Q: The target is the CRISPR type III-B/RAMP module-associated protein Cmr5 from Clostridium.

Target sequence: MDNKSRIIDLNRKRAITSYINLKRFLKDCNINDNNKKRMRSCCRKLPLLIKNNGLLNTLNFIKEKDNGKNEFSYLYSWIEDWLNRIEDDHGGDIIKKLVTLDNSGYYIYTKEAIQISIWYKRHAESMIAEAM

Starting nanobody, numbered sequentially along the chain: QVQLQESGGGLVQAGESLRLSCAASGGTDRIYQMGWFRQAPGKEREFVASIQWVSGNTYAMDFVKGRFTISRDNSKNTLYLQMNSLKPEDTAVYYCAASLSVRPSTRPEDFNYWGQGTQVTVSS

All structures and outcomes here come from computation, and none is measured in the laboratory.

What happens with Q52R and S55L in the binder's CDR2?

A: The pair gives a large predicted loss. In the starting binder, Q52 rests against target D81, while S55 hydrogen-bonds to D81 and, through its backbone, to target R85. Leucine has no hydroxyl to offer D81, which may matter, but the design has no reliable pose and the two changes cannot be separated.

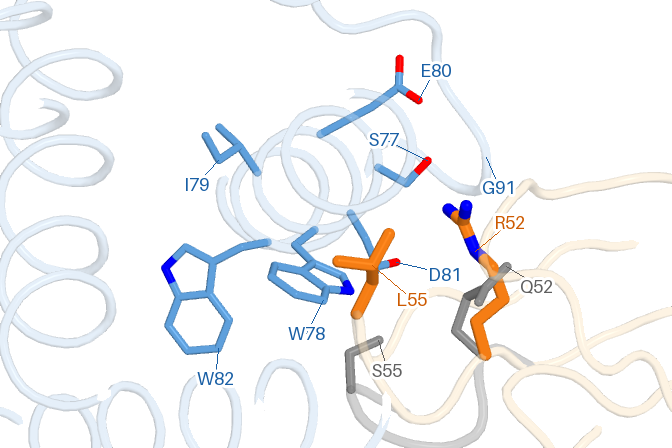
S55L and Q52R are laid onto the earlier pose near target D81 and W82, with old side chains gray, new ones orange and target residues blue. These views use one predicted model apiece and draw its polar contacts as dashes; the text goes by what most predictions agree on, which may be fewer bonds.

Q: What about V54I and S55L, with P104R in CDR3?

A: This is also a large predicted loss, so the start remains the running best. Binder V54 normally sits against target T17, I20 and R24, and P104 has no consistent partner. All three side chains grow, and the binder no longer settles into a dependable position, so the new contacts are unknown.

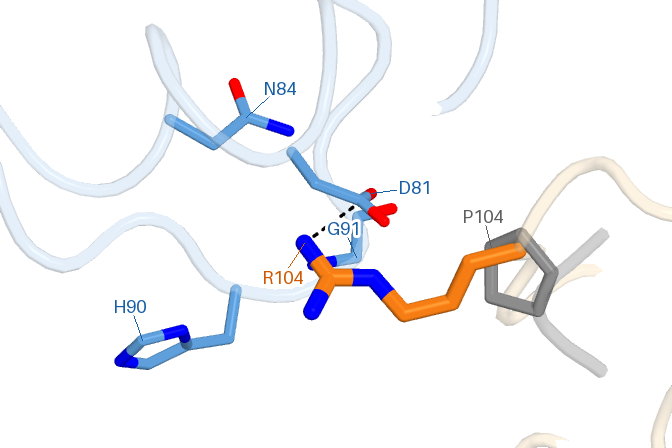
P104R is shown with target D81, N84, H90 and G91.

Q: How do I31F and Y32A in CDR1 fare?

A: They bring a large predicted loss. The backbone of binder I31 hydrogen-bonds to target R24, and Y32 lies against target Y74. Alanine removes the ring that makes this aromatic contact, while phenylalanine adds bulk next door. Either could unsettle the loop, though no trustworthy pose emerges to show it.

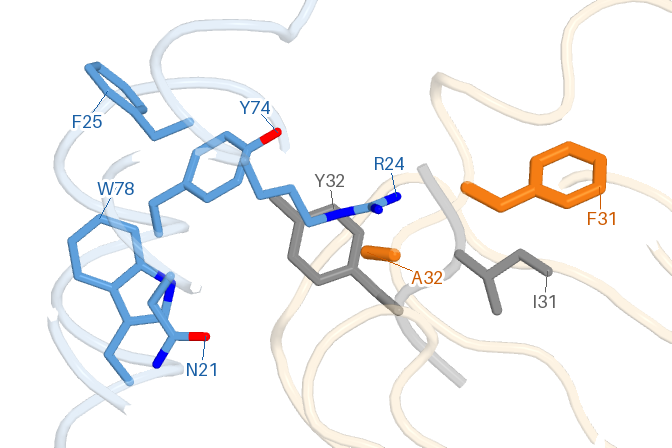
Y32A and I31F appear beside target R24, F25 and Y74.

Q: And S50K alone, in CDR2?

A: That is a predicted gain, and K50 joins the running best. Neither serine nor lysine makes steady contact with the target. Elsewhere, binder S55 and N57 lose hydrogen bonds to target R85, and T58 loses one to target H90. The benefit belongs to this single change, but the contacts do not explain it.

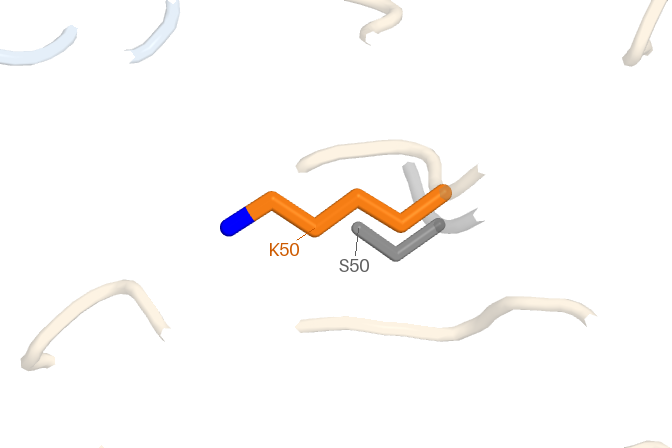
S50K is shown with no target residue near enough to draw.

Q: What if K50S is combined with Q52Y and P104R?

A: A predicted loss follows, and the running best keeps K50. Binder Y52 leans on target D81 as glutamine does. R104 reaches target G91 and hydrogen-bonds to its backbone, whereas proline only grazes target S77 and E80. Undoing the helpful lysine may outweigh that new contact.

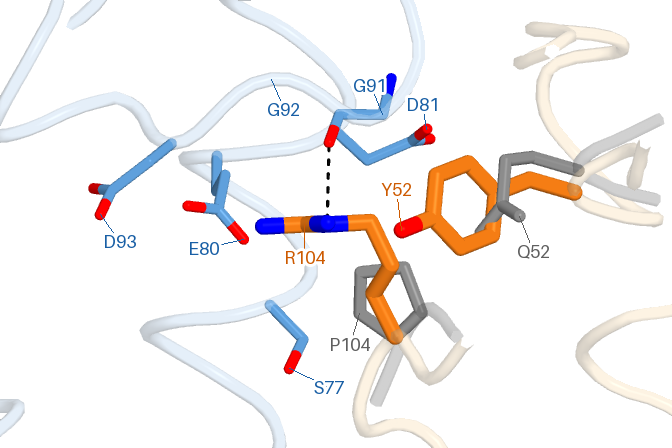
P104R and Q52Y are drawn with target E80, D81, G91 and D93.

Q: What do D29E in CDR1 and Q52R do together?

A: They yield a predicted gain, and both are carried forward. Binder position 29 keeps its backbone hydrogen bond to target R24. R52 retains the packing against target D81 and adds a salt bridge, which neutral glutamine cannot form. That charge pairing is a plausible cause, although Q52R also appears in the earlier loss with S55L. Meanwhile, the hydrogen bonds from binder S55 and N57 to the D81 side chain disappear, V54 leaves target T17, and V102 picks up target S73.

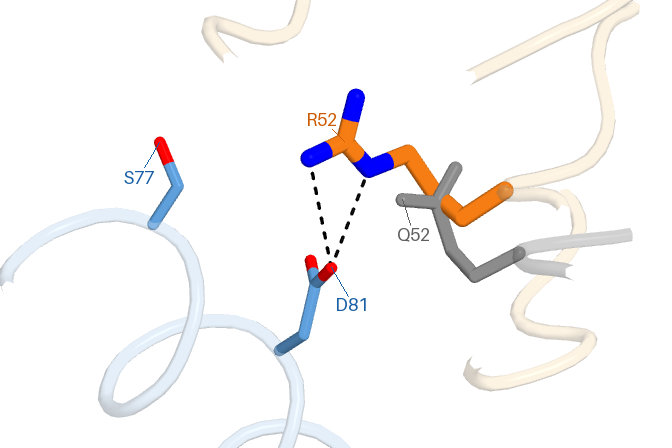
Q52R is shown beside target S77 and D81.

Q: How does S55L do by itself on this running best?

A: It produces a large predicted loss. Binder S55 sits against target D81, and with leucine there the complex has no reliable arrangement. In this particular loop, a bulky nonpolar group may not fit beside the aspartate.

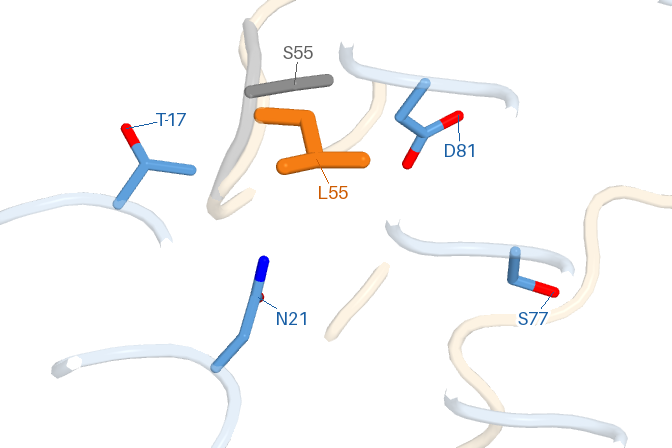
S55L is overlaid on the earlier pose near target T17, N21, S77 and D81.

Q: What about N57G in CDR2 with R103L in CDR3?

A: The predicted loss is large. Binder N57 hydrogen-bonds to the backbone of target D81 and touches H90, while R103 forms a salt bridge with target D66 and rests on G68. Glycine removes the amide and leucine removes the charge. Without a credible pose, the cost of each is unclear.

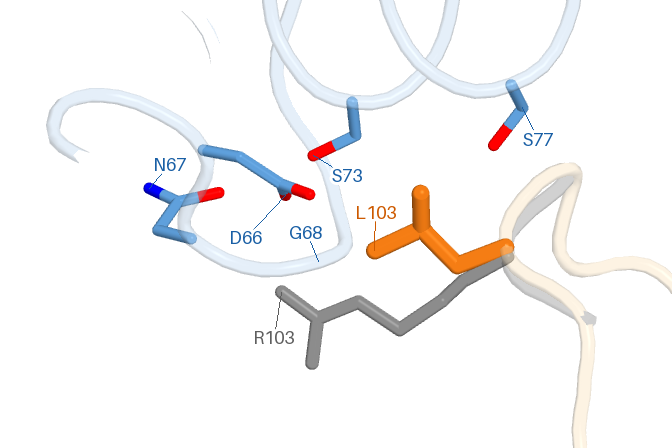
R103L is overlaid on the earlier pose near target D66, G68 and S73.

Q: And Y32F with V54A?

A: Together they cause a large predicted loss. Binder Y32 packs against target R24 and Y74, and V54 against target I20 and R24. Removing a hydroxyl and two methyl groups may loosen the fit around R24, but the new placement is too uncertain to confirm that.

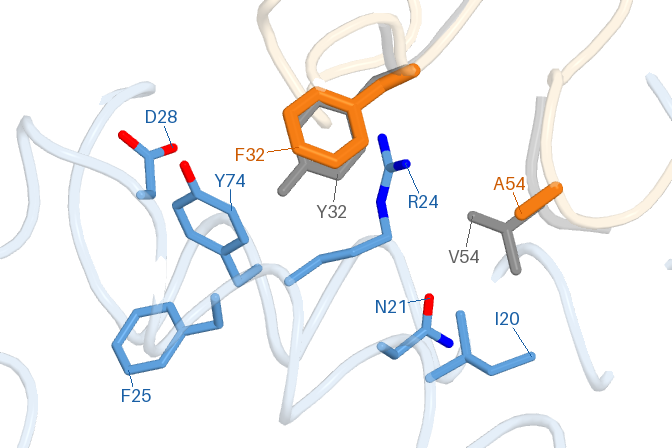
V54A and Y32F are laid onto the earlier pose by target I20, R24 and Y74.

Q: What comes of I31L, W53L and V54I?

A: This design shows a predicted loss. Binder L31 keeps the backbone bond to target R24, and position 53 has no steady contact as either residue. I54 touches target N21 and R24 where valine touches I20 and R24, and binder V102 gains contact with target S77. These small shifts point to no clear culprit.

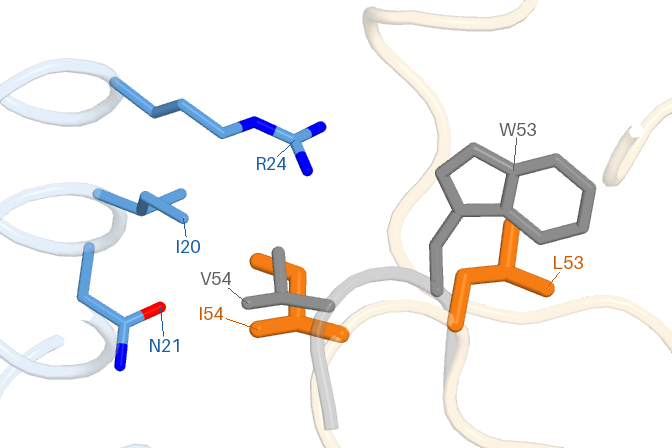
V54I and W53L appear with target I20, N21 and R24.

Q: How about I31V, S55T and N57L?

A: The result is a large predicted loss. In the running best, I31 bonds through its backbone to target R24, S55 touches target D81, and N57 bonds to the D81 backbone. A leucine side chain cannot make that last bond, which is one possible reason, but no dependable pose is available to check it.

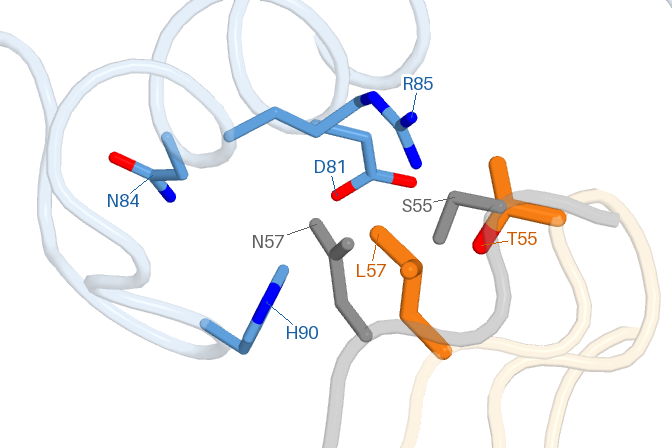
N57L and S55T are shown near target D81, R85 and H90.

Q: What happens with E29D, P104R and N112D?

A: They lead to a large predicted loss. Beforehand, binder E29 has a backbone bond to target R24, P104 skims target S77 and E80, and N112 in CDR3 has no regular partner. The design adds two charges to CDR3 and cannot be placed with confidence. The old contacts do not reveal why.

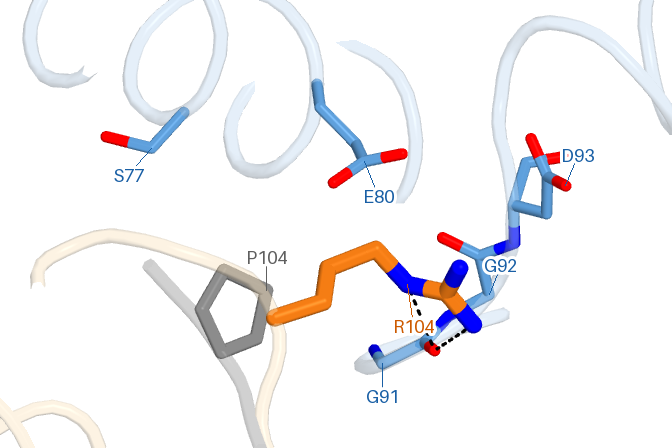
P104R is drawn with target S77, E80 and D93.

Q: And T58S with Y59F, in CDR2?

A: That pair means a large predicted loss. In the running best, T58 again has a backbone hydrogen bond to target H90, but S58 hardly reaches that residue. Binder F59 keeps tyrosine's contact with target G91 and adds H90, and S55 and N57 regain hydrogen bonds to target D81. The missing H90 bond is a doubtful explanation, since S50K loses it too and still brings a gain.

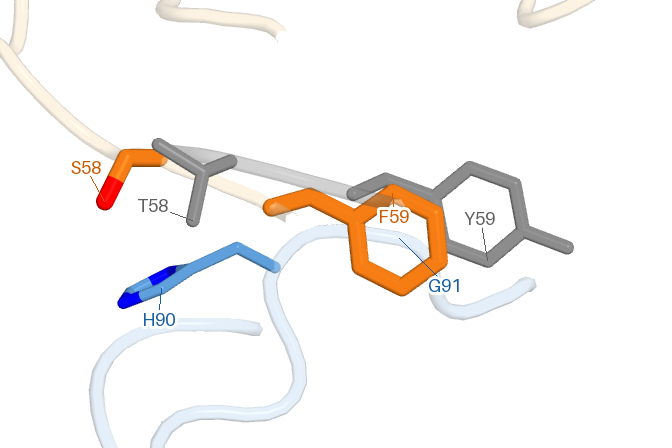
Y59F and T58S are shown beside target H90 and G91.

Q: What do N57E and R103S give?

A: A large loss is predicted. Binder N57, which bonds to the backbone of target D81, becomes a negative charge near that acidic residue, and S103 cannot replace arginine's salt bridge to target D66. No reliable pose results. Both designs that change these positions together fare badly, suggesting that at least one of the two matters.

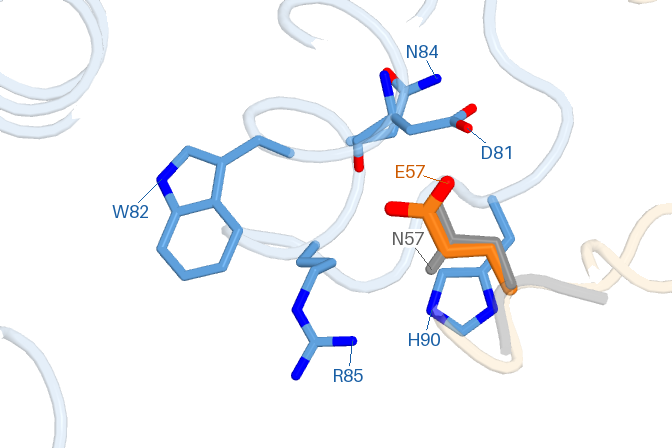
N57E is overlaid on the earlier pose near target D81, R85 and H90.

Q: How does the binder respond to E29D and V54I, with F111Y in CDR3?

A: It shows a predicted gain, and all three changes enter the running best. Binder D29 keeps the backbone bond to target R24, I54 touches target I20 and R24 just as valine does, and position 111 has no steady contact either way. Binder R30 adds a backbone hydrogen bond to R24. A closer grip on that arginine may help, but no single change can take the credit.

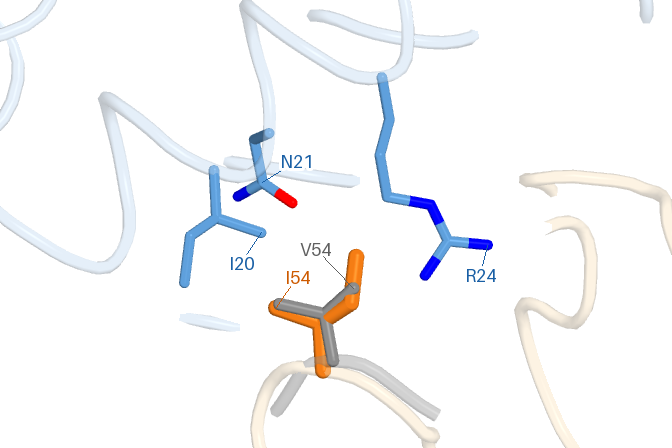
V54I is shown with target I20, N21 and R24.

Q: What about W53L, S55L and P104R?

A: The combination is a predicted gain and becomes the running best. Where binder S55 only brushes target D81 and R85, L55 nestles among T17, D81, W82 and R85 and makes a backbone bond to R85. R104 replaces proline's glancing contacts with salt bridges to target E80 and D93. Position 53 gives up a faint touch on target R24. Binder N57 gains packing and a hydrogen bond with R85, R103 reaches target S73, and R52 loses its packing on D81 but keeps the salt bridge.

Leucine seems to suit the nonpolar parts of this patch, and arginine the two acids. Yet all three changes also occur in losing designs, S55L even alone. Their value apparently depends on their surroundings, and perhaps L53 and I54 let the loop seat L55 differently.

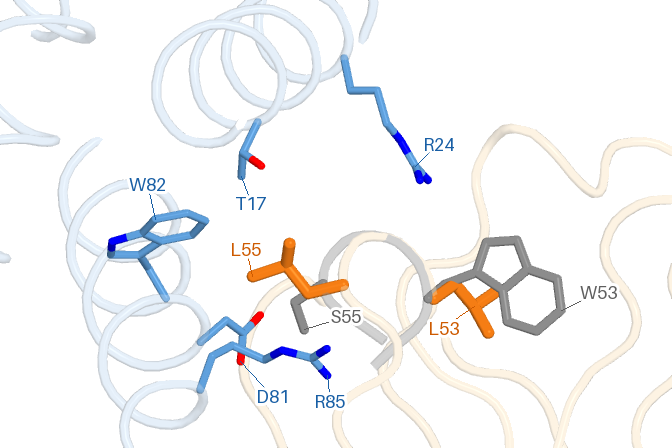
S55L and W53L appear with target T17, R24, D81, W82 and R85.

Q: And R52Y, I54N and V102F?

A: These give a large predicted loss, leaving the running best as it is. Tyrosine cannot keep binder R52's salt bridge to target D81, and asparagine puts a polar group where I54 meets target R24. Phenylalanine may crowd the spot where binder V102 lies against target S73 and Y74 and bonds through its backbone to S77. With the pose unresolved, these remain inferences.

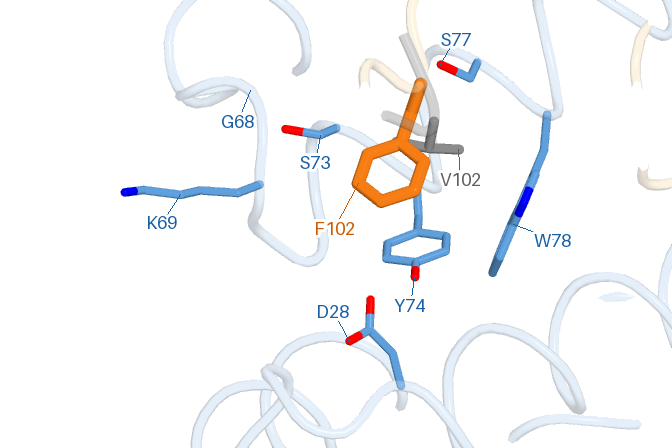
V102F is drawn near target S73, Y74, S77 and W78.

Q: Which design is best overall?

A: It is the one carrying S50K, Q52R, W53L, V54I, S55L, P104R and F111Y. It shows a large predicted gain over the start, and its interface is modelled with confidence.

Final sequence: QVQLQESGGGLVQAGESLRLSCAASGGTDRIYQMGWFRQAPGKEREFVAKIRLILGNTYAMDFVKGRFTISRDNSKNTLYLQMNSLKPEDTAVYYCAASLSVRRSTRPEDYNYWGQGTQVTVSS

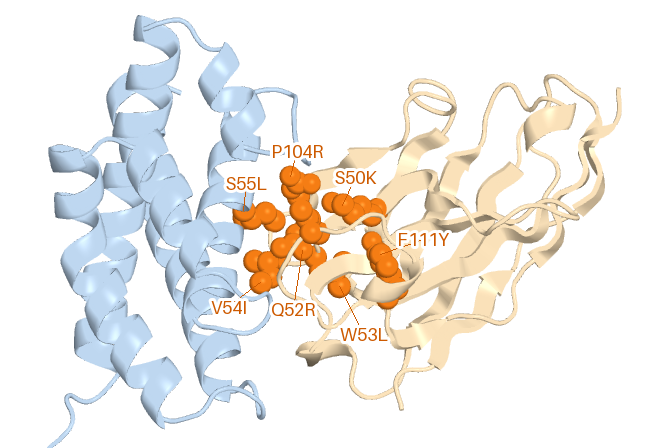
The whole complex is shown with the target pale blue, the binder pale orange and the side chains that differ from the start as orange spheres.

Q: What does this target want from a binder?

A: The predictions favor arginines facing the target's acids: binder R52 at D81, R103 at D66, and R104 at E80 and D93. Around target R24, they favor backbone hydrogen bonds from binder positions 29 and 31, a branched nonpolar residue at 54, and a tyrosine at 32 that also meets target Y74. The best design has a compact V102 against target S73 and Y74, and an amide at N57 for the target's D81 backbone and R85. Binder K50 is favored without any steady contact.

Binder L55, beside target W82, and R104 are favored only as a set with L53, in a binder that already has I54, so they should not be assumed to help separately. The predictions argue against replacing binder N57 and R103 together, trimming Y32, or swapping T58 and Y59 even for similar residues, though each of these warnings rests on designs with more than one change.